A binder to this site on the DUF1902 domain-containing protein from Geobacter sp. faces three kinds of chemistry side by side: a strand edge with open backbone hydrogen bonds, a leucine-rich helical surface, and positively charged arginines. The binder here is a nanobody, numbered sequentially along its chain rather than by an antibody scheme.

Target sequence: MKDDRLVYSAEQQINDEHYCISVYCRSDGRHYAKTFLSETDIIINDGSSLEEVLRIHRDLLPLAVTSRRSREILRSPRQELQEA

Starting nanobody: QVQLVESGGGLVQPGGSLRLSCAASGFTLTDYGLYWVRQAPGKGPEWLSHMAARTGYTKYTDSVKGRFTISRDNAKNTLYLQMNSLKPDDTAVYYCVAEKGGEIVVVYWGQGTQVTVSS

Computed backbone of the complex, before any changes:
Amino acid sequence: MKDDRLVYSAEQQINDEHYCISVYCRSDGRHYAKTFLSETDIIINDGSSLEEVLRIHRDLLPLAVTSRRSREILRSPRQELQEA
Amino acid sequence: QVQLVESGGGLVQPGGSLRLSCAASGFTLTDYGLYWVRQAPGKGPEWLSHMAARTGYTKYTDSVKGRFTISRDNAKNTLYLQMNSLKPDDTAVYYCVAEKGGEIVVVYWGQGTQVTVSS
């Protein structure tokens, strides 16, 4: 977090929208990729290297984007459940 | 940070059972909302089940309700999906997902494990 270093940025287009992928290197040498789906909704994937985490994130980001409504419905409360 | 590793996938015959595991490291399971998600070939992802972070309250989609059970073992920091009465339509890559709530929602995904239901 505080020691994390941004080492790479790229874009991925999904359904006519562009998503920024930011890859950080932690002090222990592990990497993570981060994308804001919105101002309040972030997807993060960990990996051992830049190449690995970028591959993982590019594979998973379309799944997260296209199924976001389904996640919200399954989690989303009606009268009895509130957003966690 | 958070790391999730799925296992337990494989080839199984229709009507069979399989238990998937999702080992978590870097966090305590009870602090996160937990999900199982699958993606079948040629289809969009399907969010199957949720376990609420603090309460452990569970929800399921209609397609798996009664056949699949989400559970966790806090001592092993591991999430499970027990799958019974498996059908060919259950063939998919299965992912576990951990969600940290708050003003900003942070979501972590595992890399997935393949389940194939075939004769």
């Amino acid at each position: 977090m505080k020691d994390d270093r941004l080492v790479y940025s790229a874009e991925q287009q999904i359904n006519d929208e562009h998503y920024c992928i930011s890859v950080y290197c932690r002090s222990d040498g592990r990497h993570y990729a981060k994308t804001f789906l919105s101002e309040t909704d972030i997807i993060i994937n960990d990996g051992s290297s830049l190449e690995e985490v970028l591959r993982i994130h590019r594979d998973l980001l379309p799944l997260a984007v296209t199924s976001r409504r389904s996640r919200e419905i399954l989690r989303s409360p009606r009268q009895e459940l509130q957003e966690a | 940070q958070v790391q999730l590793v799925e296992s337990g996938g494989g080839l199984v015959q229709p009507g069979g059972s399989l238990r998937l595991s999702c080992a978590a490291s870097g966090f305590t399971l009870t602090d996160y909302g937990l999900y199982w998600v699958r993606q079948a070939p040629g289809k969009g992802p399907e969010w199957l089940s949720h376990m609420a972070a603090r309460t452990g309250y569970t929800k399921y989609t209609d397609s798996v309700k009664g056949r699949f059970t989400i559970s966790r073992d806090n001592a092993k920091n591991t999430l499970y999906l027990q799958m019974n009465s498996l059908k060919p339509d259950d063939t998919a890559v299965y992912y576990c997902v951990a969600e940290k709530g708050g003003e900003i929602v942070v979501v972590y995904w595992g890399q997935g494990t393949q389940v194939t239901v075939s004769s």

All structures and changes in binding described here are computed predictions, not laboratory measurements. Each step makes swaps in the template, the best design so far.

At the start, the nanobody's CDR3 pairs with the target's backbone from Thr40 to Ile44, and its framework covers the helix around target Leu63. Its Tyr35 and Glu99 meet target Arg71 and Arg75.

The first step swaps Tyr35 to Gln in CDR1 and Glu103 to Arg in CDR3, and scores far below the template. Tyr35 lies against both target arginines and hydrogen bonds to Arg75, whereas Glu103 only grazes target Thr40. The variant cannot be placed reliably, so the cost could lie in the lost ring, the added positive charge, or both.

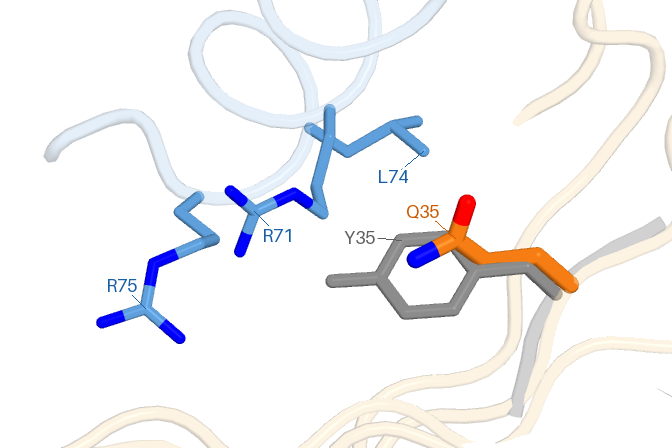
Tyr35 to Gln beside target Arg71, Leu74 and Arg75, with the old side chain gray, the new one orange and target residues blue. Here and below, any dashes link polar atoms that lie close in one sampled model; only those that persist from model to model count as bonds in the text.

Tyr35 to Trp, with Tyr57 to Ile in CDR2, underperforms in silico. Tryptophan stays aromatic but is larger and lacks tyrosine's hydroxyl, while Tyr57 has no lasting target contact to lose. The modelled complex is too uncertain to show which matters.

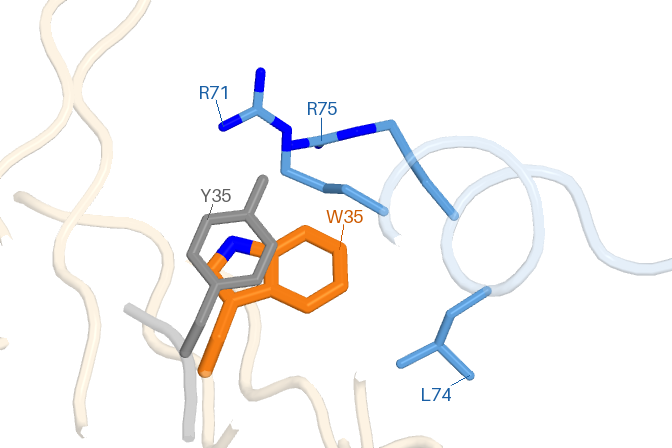
Tyr35 to Trp, with target Arg71, Leu74 and Arg75.

In CDR3, Ile104 to Pro and Val105 to Ile are together expected to enhance affinity, and both enter the template. Position 104 still rests on target Thr40 and Ile42, and 105 keeps its backbone hydrogen bonds to them. With the contacts unchanged, one possibility is that rigid proline and strand-favoring isoleucine help hold the loop in its pairing shape.

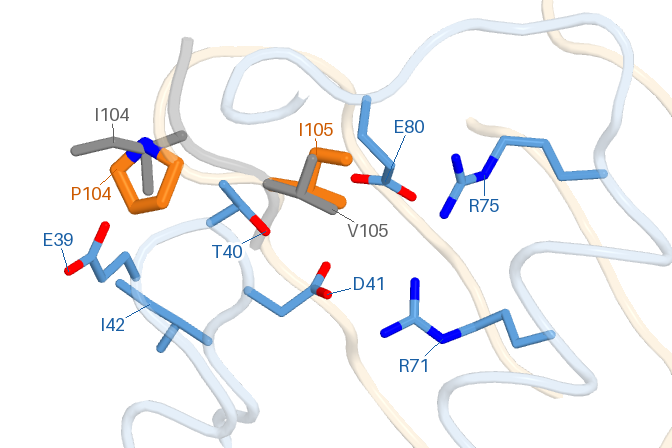
Ile104 to Pro and Val105 to Ile near target Thr40, Asp41 and Ile42.

With Gly102 to His and Glu103 to Gln, predicted binding is unchanged, and the template stays. These CDR3 positions go from little or no contact to lying against target Leu81 and Thr40, respectively, and Glu99 gains a hydrogen bond to target Gln79. The added contacts bring no evident benefit.

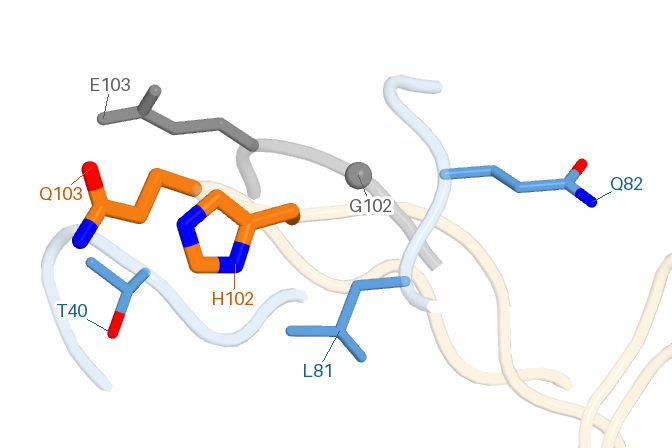
Gly102 to His and Glu103 to Gln, with target Thr40, Leu81 and Gln82.

His50 to Lys in CDR2, paired with Glu99 to Tyr in CDR3, is predicted to be very harmful. In the template, His50 touches target Leu74 and Arg75, and Glu99 forms salt bridges with target Arg71 and Arg75. No dependable structure emerges, but removing an acid and adding a base beside arginines plausibly turns attraction into repulsion.

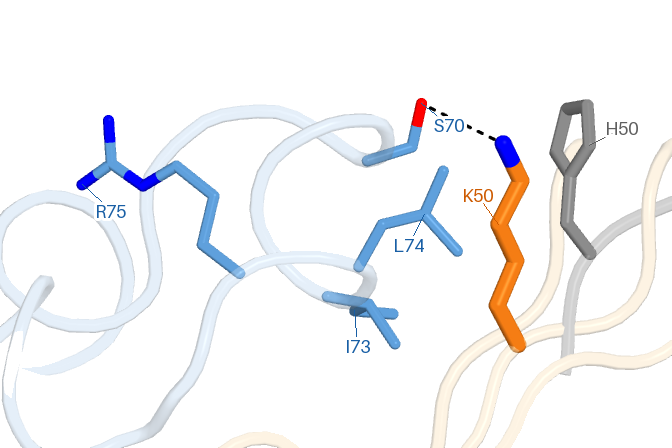
His50 to Lys among target Ser70, Ile73, Leu74 and Arg75.

Swapping Tyr35 to Ser and Ile105 to Arg greatly reduces predicted binding. Serine loses the tyrosine's contacts with target Arg71, Leu74 and Arg75. Arg105 preserves the backbone pairing but brings its charge close to target Arg71 and Arg75, a likely penalty. In the framework, Pro45 gains contact with target Thr66, while Trp109 loses target Ile43.

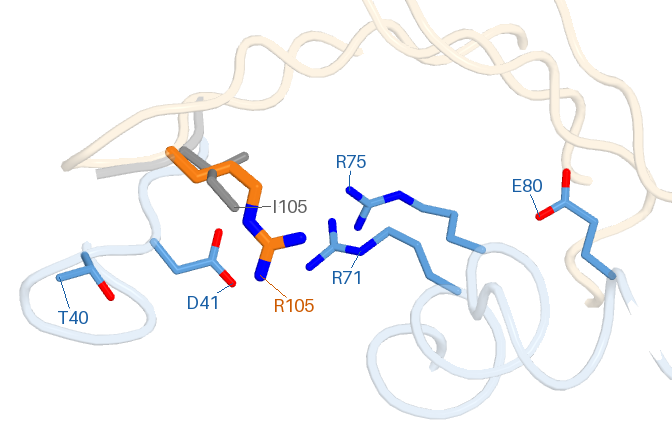
Ile105 to Arg near target Thr40, Arg71 and Arg75.

The step combining Glu99 to Lys with Glu103 to Phe scores far below the template. Glu103 has no persistent partner, but the swap at 99 reverses the charge that pairs with target Arg71 and Arg75. That reversal is the likelier cause, although the variant's placement is uncertain.

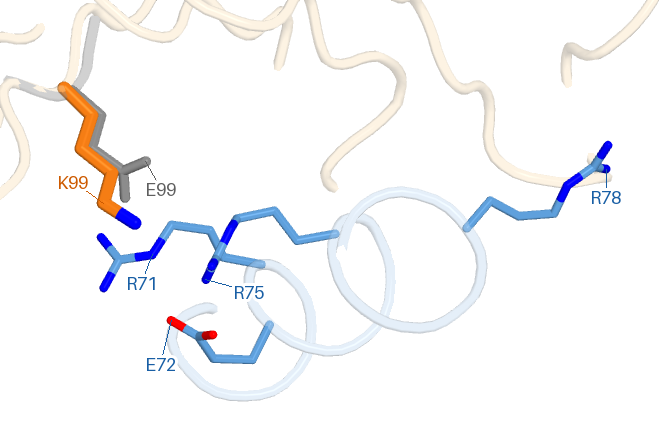
Glu99 to Lys, with target Arg71, Glu72, Arg75 and Arg78.

Leu29 to Ile in CDR1, with Thr55 to Asp in CDR2, outperforms the template in silico, and both swaps are kept. Neither position holds a steady contact before or after, so contacts do not explain the gain. A longer-range attraction between aspartate and the arginine-rich site is only a guess.

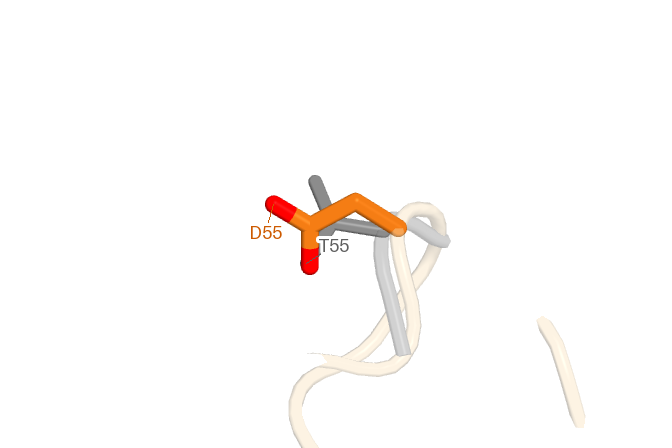
Thr55 to Asp, with no target residue near enough to draw.

In CDR2, Tyr57 to Leu and Lys59 to Ile are expected to reduce affinity sharply. Position 57 stays off the interface. Lys59 hydrogen bonds to the backbone of target Leu74 and Ser76, and isoleucine still touches Leu74 but has no side-chain donor. Losing those bonds probably contributes.

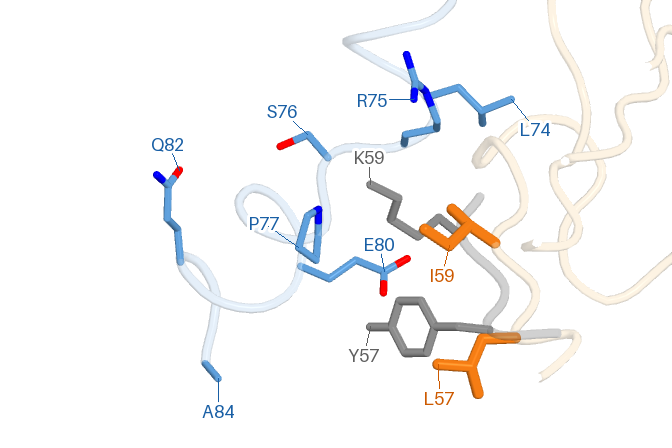
Tyr57 to Leu and Lys59 to Ile, with target Leu74, Arg75 and Ser76.

Glu99 to Pro with Val106 to Tyr underperforms badly in silico. Proline gives up the salt bridges to the target arginines and constrains the backbone, while tyrosine adds bulk where valine sits on target Ile44. Either could disturb CDR3, and no trustworthy complex is available to separate them.

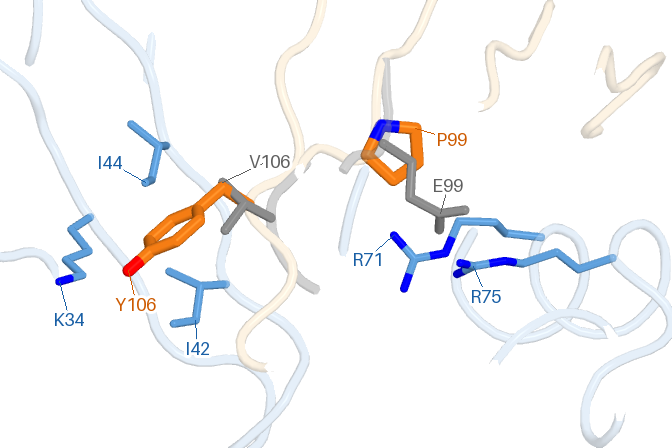
Glu99 to Pro and Val106 to Tyr, with target Ile42, Ile44, Arg71 and Arg75.

For Tyr35 to Arg with Thr58 to Tyr, predicted binding is much reduced. Thr58, in CDR2, makes no regular contact, whereas Tyr35 touches target Arg71 and bonds to target Arg75. Another arginine there would probably be repelled, though the new arrangement is unresolved.

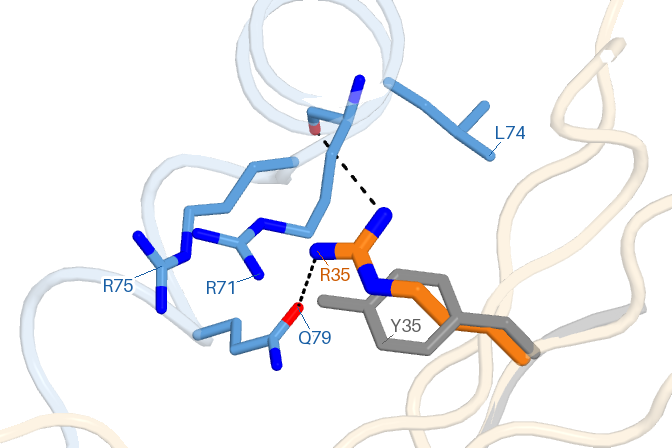
Tyr35 to Arg beside target Arg71, Leu74, Arg75 and Gln79.

Tyr35 to Ser and Lys59 to Ala are predicted to be strongly harmful together. Both shorten side chains that hydrogen bond to the target, Tyr35 to Arg75 and Lys59 to the backbone of Leu74 and Ser76. The variant finds no convincing position, perhaps because both supports go at once.

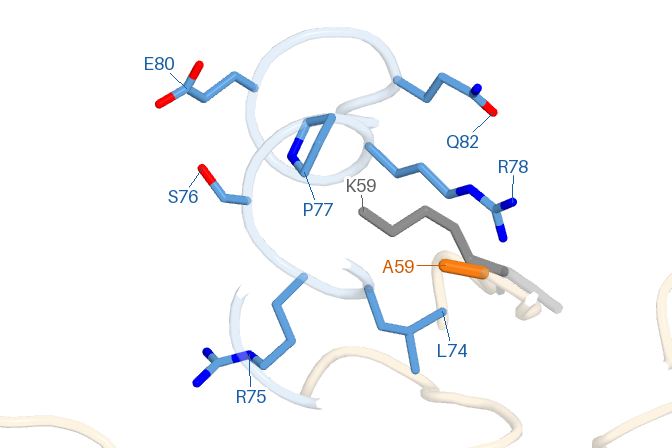
Lys59 to Ala near target Leu74, Arg75 and Ser76.

Tyr35 to Asn, with Val107 to Thr in CDR3, scores far above the template and replaces it. Threonine has valine's branched shape and keeps the backbone bonds to target Ile42 and Ile44, while its hydroxyl adds a hydrogen bond to target Arg71. Asn35 makes no stable contact, and Glu99 no longer lies against target Arg75, though its salt bridges remain.

The framework also engages more of the helix: Pro45 reaches target Thr66, and Trp47 gains a backbone hydrogen bond to target Ser70 and contact with target Leu74. Tyr35 is thus dispensable in this setting, but neither swap can take the credit alone.

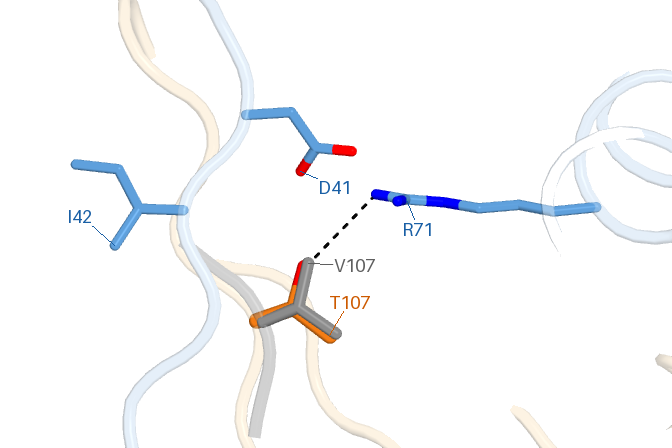
Val107 to Thr, with target Asp41, Ile42 and Arg71.

Ile105 to Tyr and Tyr108 to Gln are expected to reduce affinity greatly. Tyr105 keeps the backbone pairing, leans on target Arg71 and bonds to target Arg75, but Gln108 only brushes target Ile44, which the ring had covered. Despite other gains along the strand, Glu99 loses its salt bridge to target Arg71, and Gln1 its bond to target Gly47. The losses apparently weigh more.

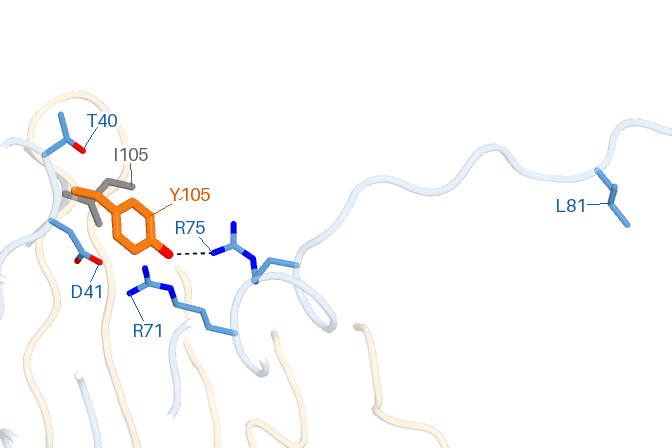
Ile105 to Tyr near target Thr40, Arg71 and Arg75.

Ile105 to Leu with Val106 to Trp scores below the template. The backbone bonds at 105 survive, and tryptophan spreads from target Ile44 onto Lys34 and Ile42, so the contacts offer no clear cause. Both swaps remove beta-branching, which may make the strand shape less favorable.

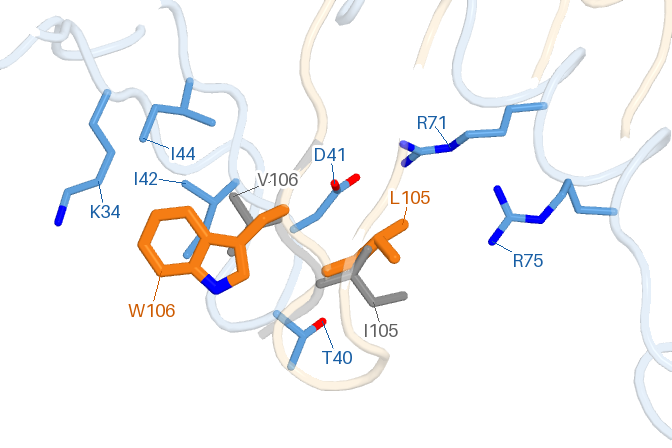
Ile105 to Leu and Val106 to Trp, with target Lys34, Thr40, Ile42 and Ile44.

After Ile105 to Asp and Val106 to Phe, predicted binding is steeply reduced. Asp105 loses the backbone bond to target Thr40 and forms no salt bridge with the nearby arginines. Phe106 adds contact with target Ile42 and Thr107 with target Ile43, but Trp109 leaves Ile43 and Gln1 loses its bond to target Gly47. This suggests a less well seated strand.

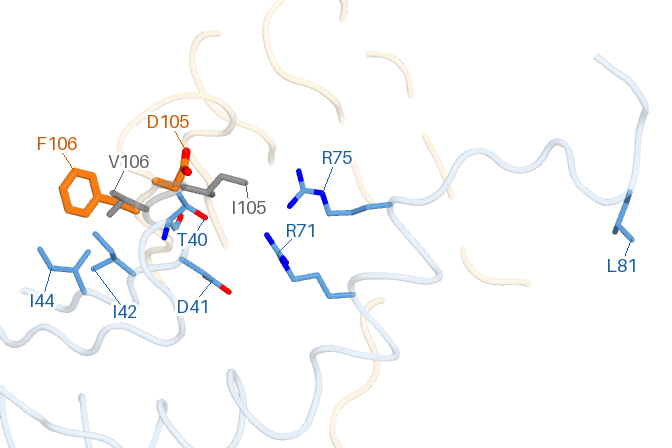
Ile105 to Asp and Val106 to Phe, with target Thr40, Ile42, Ile44 and Arg71.

The best design overall carries Leu29 to Ile, Tyr35 to Asn, Thr55 to Asp, Ile104 to Pro, Val105 to Ile and Val107 to Thr. It scores far above the starting nanobody, and its interface is modelled with confidence.

Final sequence: QVQLVESGGGLVQPGGSLRLSCAASGFTITDYGLNWVRQAPGKGPEWLSHMAARDGYTKYTDSVKGRFTISRDNAKNTLYLQMNSLKPDDTAVYYCVAEKGGEPIVTYWGQGTQVTVSS

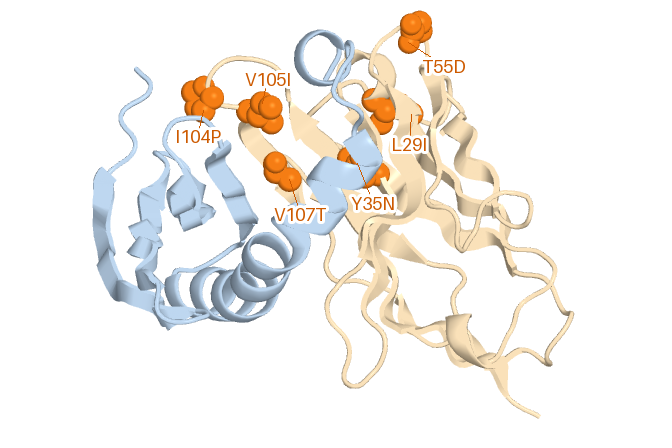
The final complex, with the target pale blue, the nanobody pale orange and side chains that differ from the start as orange spheres.

For this target, the predictions favor a CDR3 whose backbone at 105 and 107 pairs with target Thr40, Ile42 and Ile44. The preferred stretch has proline at 104, beta-branched residues at 105 and 106, threonine at 107 to reach target Arg71, and tyrosine at 108 over target Ile44. They also favor an acid at 99 facing target Arg71 and Arg75, with His50 and Lys59 beside target Leu74. Asparagine suits position 35, at least alongside Thr107. Framework residues Pro45, Trp47, Tyr95 and Trp109 cover the helix with largely nonpolar side chains, though no step tests them.

Because the swaps come in pairs, each single-position preference is an inference. With that limit, the predictions disfavor new positive charge near the target arginines, loss of Glu99 or Lys59, and large aromatic residues at 105 or 106, even when they touch more of the target.